# Fitting a minibinder to the loops of a DUF1795 protein

A surface made mostly of loops poses an awkward chemical problem. At this site on a DUF1795 domain-containing protein from Sphingomonadales, acidic, basic and amide side chains lie among a few hydrophobic ones, and a binder must accommodate them all.

Target sequence: MRALLLLAALALSTAAHPASAAALPDRWKTYINVRYGFAICYPSGLFEAQGEADNGDGQVFKARDGAELRAFGTNNVLDRSLAAEFAAQVRSFIGRNGKITYRVTRPGWEVVSGTNGGSRLFYAKTFARNDQFITFQLTYSKAATQRYRPVVDRLAQCFRLTQGHS

Starting binder, 81 residues: DDDEKVDLSKMTPEEKQEYYEMEKKVGKFAAKLSKEEFKKGKTPKEVYKYVKEVLKAYGIPTFDISLQDLILAVYKQYKAE

Backbone model:
Amino acid sequence: MRALLLLAALALSTAAHPASAAALPDRWKTYINVRYGFAICYPSGLFEAQGEADNGDGQVFKARDGAELRAFGTNNVLDRSLAAEFAAQVRSFIGRNGKITYRVTRPGWEVVSGTNGGSRLFYAKTFARNDQFITFQLTYSKAATQRYRPVVDRLAQCFRLTQGHS
Amino acid sequence: DDDEKVDLSKMTPEEKQEYYEMEKKVGKFAAKLSKEEFKKGKTPKEVYKYVKEVLKAYGIPTFDISLQDLILAVYKQYKAE
């Protein structure tokens, strides 16, 4: 009977620490955009809010390490599909040397991430609703990947549409 | 584009909503008009001048729309076809 040796091995393996990512920032605030009806959280100890644009489109948030978060709405004045509009936004945002390395497409929203021209990474998500597009974009240094990976995960979870009027 | 900026902070929620709806309609109109002029072979500079003159003649404000940016976006879409 070897069951006692297996129990001792399991106890030793449960003492192993989980793989450590950088700690998630502990202070978060919510930006609510009334014009387009969305909310996004952001780590307020890391990012400084620059103030909502005068026309209510959205807001830019800047970190001391050069990371930048943008959350905003746009009207579909060019009558584009979600895929076409988001592709145009991403092309403009990542520049000529940028590369998409991850994509998820679902009804009503899309996510892409990748490189922004060498040393920077990006993550972007767009919703389509009511002939409008509601987007956040994050850029950060590759050197800061451990810091921003858990931030990206939480941003994607908390970014949501807030108005339910029919 | 010499129009005085509107201070949205002094508007009621209902006034803001009307402003936003009119801005969207003007943006769609300007984009459609621009596409029609590009089909005629006009340059972005010629289209900008024409669209600006049409809006002015009809008394249509541009709201917070950058006509230059809008027309360039229409041009890029048109060339990609």

All structures and binding effects here are model predictions, and experiments might show otherwise. Substitutions are always in the binder, and each round modifies the working design, the best so far.

## Round 1: E23K + K24E + D64N

Binder E23 forms a salt bridge with target R35. Binder K24 bridges to target D131, packs against N75 and hydrogen-bonds to the N130 backbone, while binder D64 rests on target N55.

The predicted affinity conferred by these substitutions falls far below the starting design's. No reliable pose emerges, plausibly because two salt bridges become like-charge pairs.

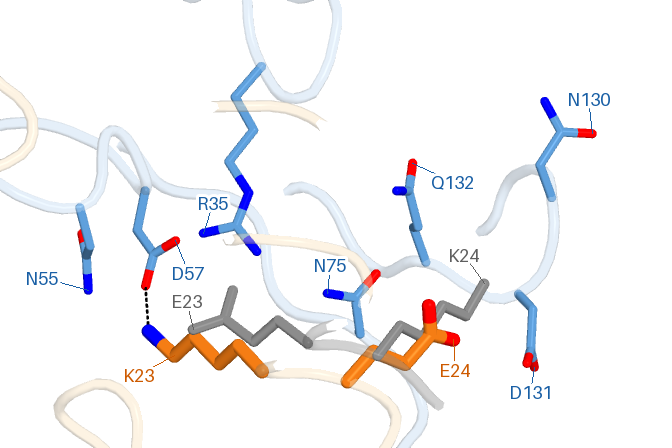
K24E and E23K near target R35 and D131, with old side chains gray, new ones orange and target residues blue. In every panel, a dashed line is a polar contact in that particular model; the discussion ignores those that don't recur across predictions.

## Round 2: Y20F + G27L + A73V

Binder Y20 lies against target R35, while binder G27 and A73 graze target V77 and L78, respectively.

Once these substitutions are in, predicted affinity is lower. F20 still meets target R35 and L27 packs against target V77, but binder Q77 loses its hydrogen bond to the target L78 backbone. Added bulk may shift the fit.

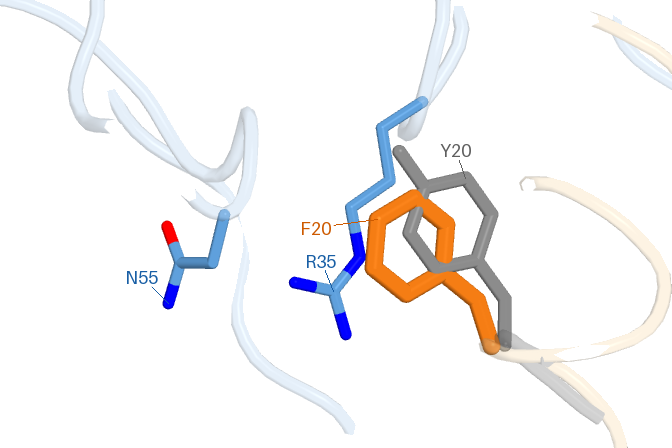
Y20F beside target R35 and N55.

## Round 3: E23R + D64K + Q77N

Binder E23 pairs with target R35, D64 touches target N55, and Q77 bonds to the target L78 backbone.

The combination greatly weakens predicted binding. Although binder Q17 now meets target H165, R23 brings positive charge near target R35, K64 has no stable partner, and the shorter N77 loses the bond. Repulsion and lost reach probably both contribute.

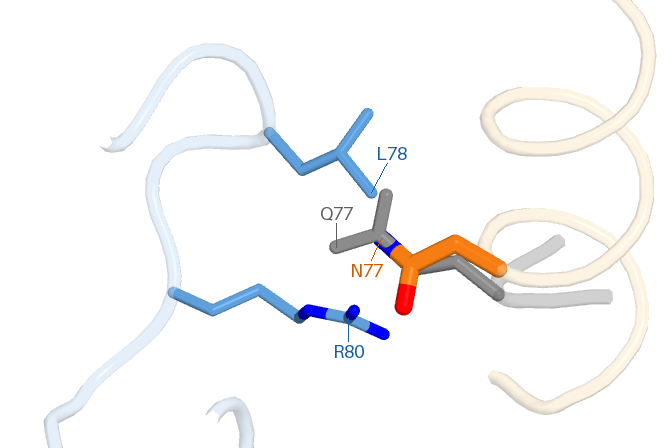
Q77N beside target L78 and R80.

## Round 4: V74M

Binder V74, in the third helix, only brushes target L78.

With V74M, computed binding is essentially unchanged, so the starting design stays. M74 packs against target L78 and binder Q77 gains a hydrogen bond to target R80, yet these extra contacts bring no clear benefit.

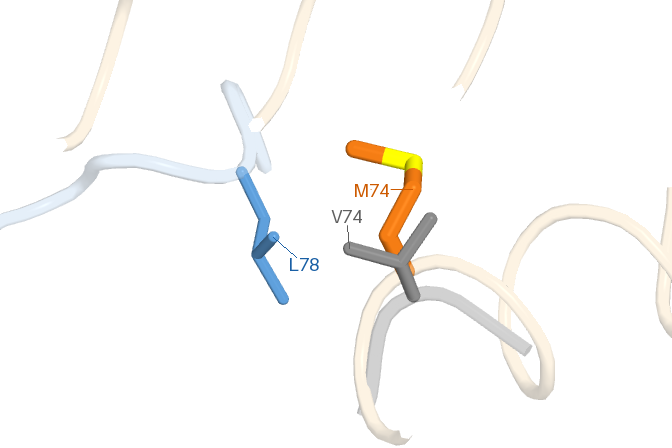
V74M beside target L78.

## Round 5: Y20S + K24E + A31M

Binder Y20 covers target R35, K24 pairs with target D131, and A31 lightly touches target V77 and L78.

This variant is predicted to stick far less well than the working design, and its placement is uncertain. Losing the ring and putting an acid near target D131 are both plausible causes.

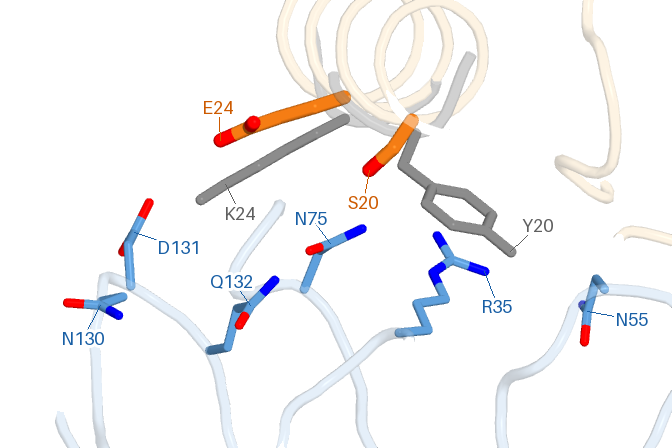
K24E and Y20S, overlaid on the earlier pose, near target R35 and D131.

## Round 6: K24Y

Binder K24 contacts target N75, N130 and D131, the last through a salt bridge.

The predicted affinity conferred by K24Y exceeds that of the working design, which it replaces. Y24 packs against target N75 and D131 and hydrogen-bonds to D131, while binder A73 settles against target L78. A broad, rigid ring with a hydroxyl apparently more than repays the lost salt bridge.

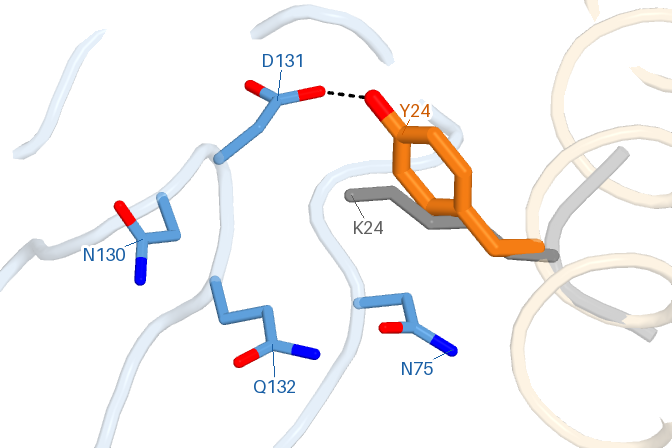
K24Y among target N75, N130 and D131.

## Round 7: Q17N + Y20R + E23K

Binder Q17 skims target H165 and S166, while Y20 and E23 both engage target R35.

With these substitutions, modelled affinity drops sharply and no dependable pose is found. Two new positive charges beside the target's arginine likely repel it.

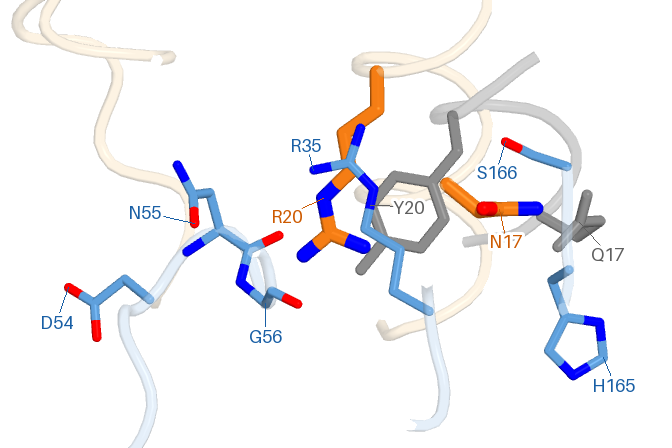
Y20R and Q17N near target R35, H165 and S166.

## Round 8: L8Q + Y20V + K28F

Binder L8 rests on target N55 and Y20 on target R35. Binder K28 bridges target D79 and D131, bonds to the N76 backbone and packs against V77.

The trio severely weakens predicted binding and leaves the pose unresolved. Phenylalanine cannot replace lysine's polar interactions, though the other substitutions may share the blame.

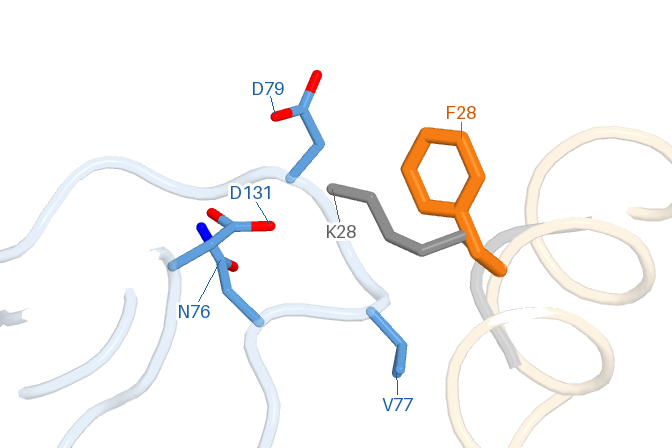
K28F, overlaid on the earlier pose, near target N76, V77, D79 and D131.

## Round 9: Y24K + G27A + Q77K

Binder Y24 bonds to target D131, G27 grazes target V77, and Q77 bonds to the target L78 backbone.

Together these would probably compromise binding badly. A27 packs against target V77, and K77 keeps the backbone bond but lies against positively charged target R80. K24 does not recover its salt bridge, binder K28 loses target V77 and D79, and binder L8 leaves target N55, suggesting a wider disturbance.

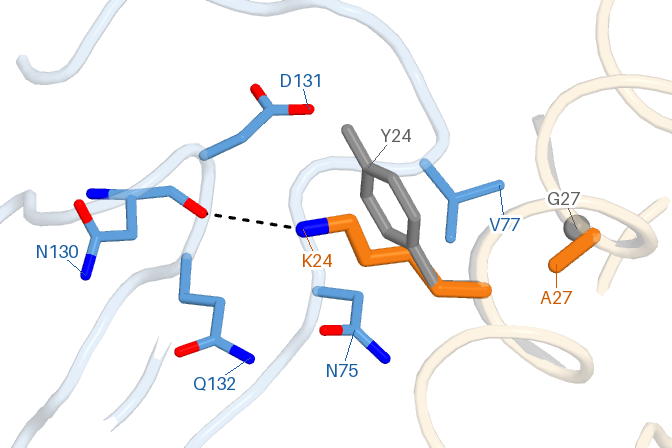
Y24K and G27A near target N75, V77 and D131.

## Round 10: E21D + E23R + K28R

Binder E21 barely reaches target S166, E23 pairs with target R35, and K28 bridges target D79 and D131.

The binder bearing these is predicted to hold far more weakly, with no trustworthy pose. Two substitutions preserve charge, making the reversal at 23 the likeliest cause.

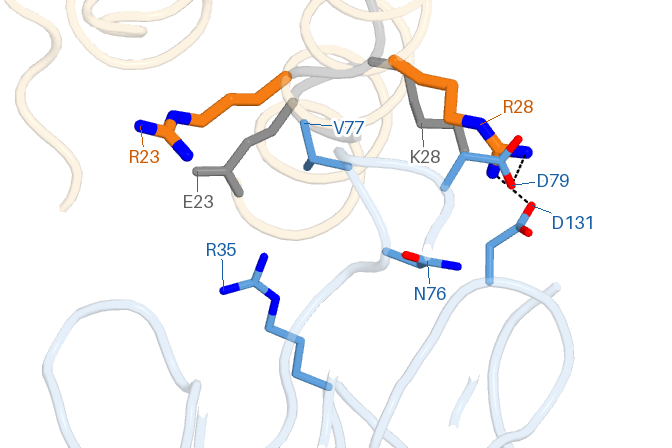
K28R and E23R near target R35, D79 and D131.

## Round 11: Y24N + A31V + Q77F

Binder Y24 packs against target N75 and D131, A31 brushes target V77 and L78, and Q77 bonds to the L78 backbone.

Predicted affinity trails the working design's by a wide margin, and the model cannot place the binder confidently. Asparagine lacks tyrosine's reach and phenylalanine's side chain cannot donate that bond, so either loss could matter.

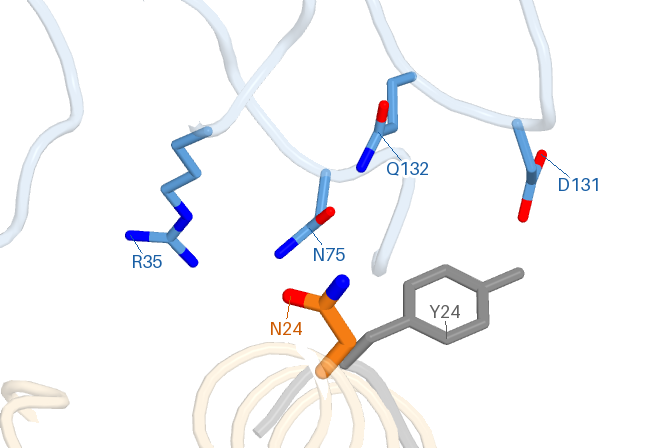
Y24N, overlaid on the earlier pose, near target N75 and D131.

## Round 12: Y20W + A31V + K35R

Binder Y20 lies on target R35, A31 grazes target V77 and L78, and K35 has no lasting contact.

Once these are in, predicted affinity is higher, and all three carry forward. W20 keeps target R35 and adds a hydrogen bond to the target N55 backbone, presumably through its indole NH. V31 packs against target V77. The binder's new R35 bridges to target D79 and bonds to the L78 backbone, while binder L70 and Q77 pack against that leucine. The credit cannot be divided among the three.

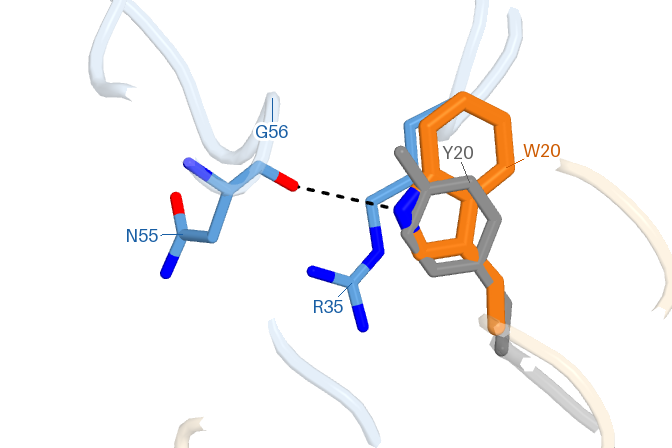
Y20W beside target R35, N55 and G56.

## Round 13: V47A + L55F + D64N

Binder V47 and L55, in the second helix, make no steady target contact, and D64 just touches target N55.

The set weakens predicted binding. None of the new residues holds the target, and binder L70 and Q77 stop packing against target L78. Altered packing within the binder may be responsible, but the contacts do not settle it.

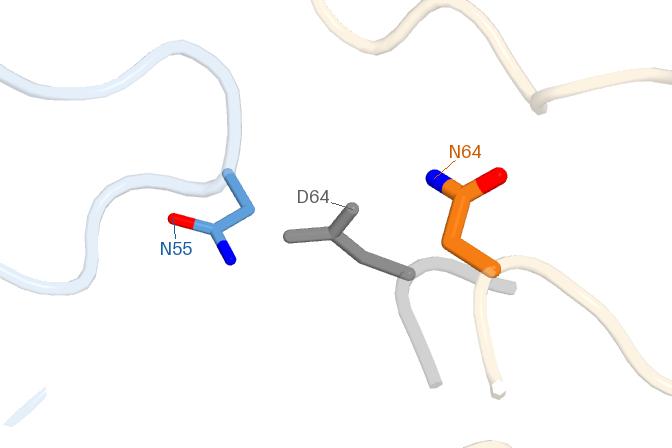
D64N beside target N55.

## Round 14: E23N + D64R + Q77E

Binder E23 pairs with target R35, D64 brushes target N55, and Q77 packs and hydrogen-bonds at target L78.

These substitutions would probably impair binding. E77 gains a salt bridge to target R80 and binder Q17 bonds to target H165, but N23 hardly reaches target R35, R64 has no partner, and position 77 releases target L78. The gains seem not to cover the losses.

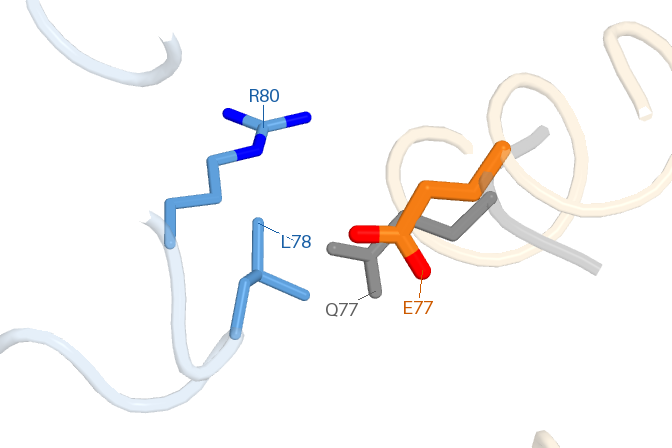
Q77E beside target L78 and R80.

## Round 15: G27V + V31Y + Q77Y

Binder G27 grazes target V77, V31 packs against it, and Q77 holds target L78.

This variant is expected to stick much worse than the working design, and no convincing pose appears. Three larger side chains may crowd the target's loop.

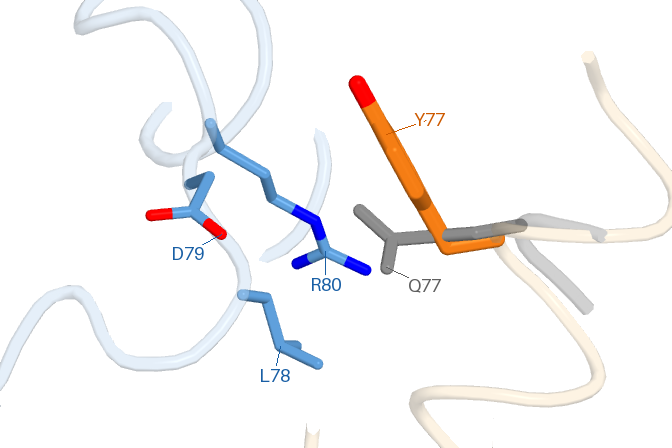
Q77Y, overlaid on the earlier pose, near target L78, D79 and R80.

## Round 16: Y24F + G27Q + D64N

Binder Y24 hydrogen-bonds to target D131, while G27 and D64 lightly touch target V77 and N55, respectively.

The resulting predicted affinity trails the working design's. F24 packs broadly but cannot make that bond, Q27 meets target V77, and N64 has no steady contact. Binder L8, K28 and L70 each lose an interaction too. The missing hydroxyl may matter, as may bulk at 27.

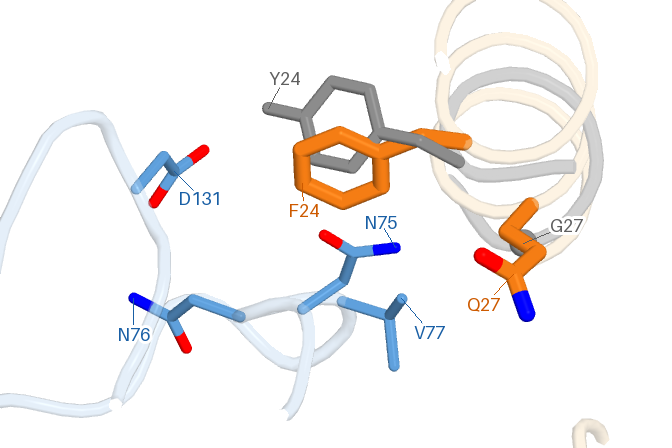
Y24F and G27Q near target N75, N76, V77 and D131.

## Round 17: L8Y + P13L + Q17K

Binder L8 rests on target N55, while P13 and Q17 have no stable contacts.

With these in place, predicted affinity rises, and all three are kept. Y8 spans target D54 and N55, L13 grazes target V34, and binder K17 and W20 pack against target H165. Wider coverage probably helps, though no single substitution is isolated.

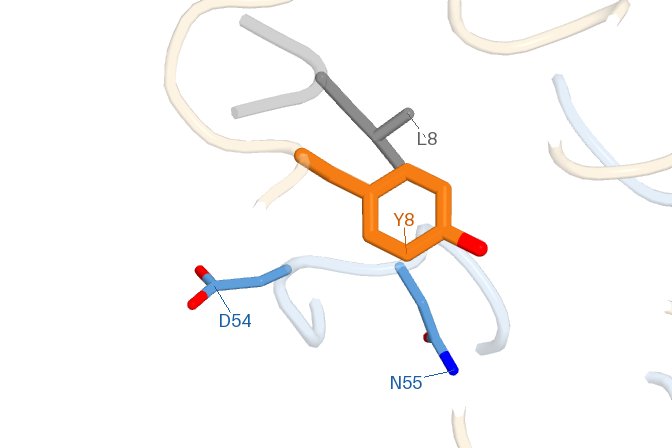
L8Y beside target D54 and N55.

## What the predictions favor

The best design overall combines L8Y + P13L + Q17K + Y20W + K24Y + A31V + K35R. It has a confidently modelled interface and far better predicted binding than the start.

Final sequence: DDDEKVDYSKMTLEEKKEYWEMEYKVGKFAVKLSREEFKKGKTPKEVYKYVKEVLKAYGIPTFDISLQDLILAVYKQYKAE

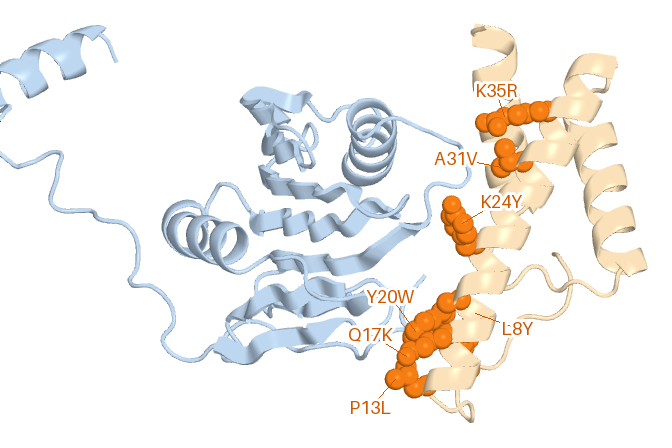
The final complex, with target pale blue, binder pale orange and side chains that differ from the start as orange spheres.

The predictions favor matched charges along the binder's first helix: glutamate at 23 for target R35, lysine at 28 for target D79 and D131, and arginine at 35 for target D79. They also favor aromatics that can hydrogen-bond, with tyrosine at 24 facing target D131, the only gain isolated by a single substitution, and tryptophan at 20 between target R35 and N55.

Around these, binder V31 covers target V77, while binder L70, A73 and Q77 surround target L78, the glutamine bonding to its backbone. Binder Y8 and D64 meet target N55, and binder K17 meets target H165.

The main things to avoid appear to be positive charge facing target R35, an acid at binder position 24, and loss of the ring at 20. Every variant replacing binder G27, D64 or Q77 also fares worse in the predictions, although always alongside other substitutions.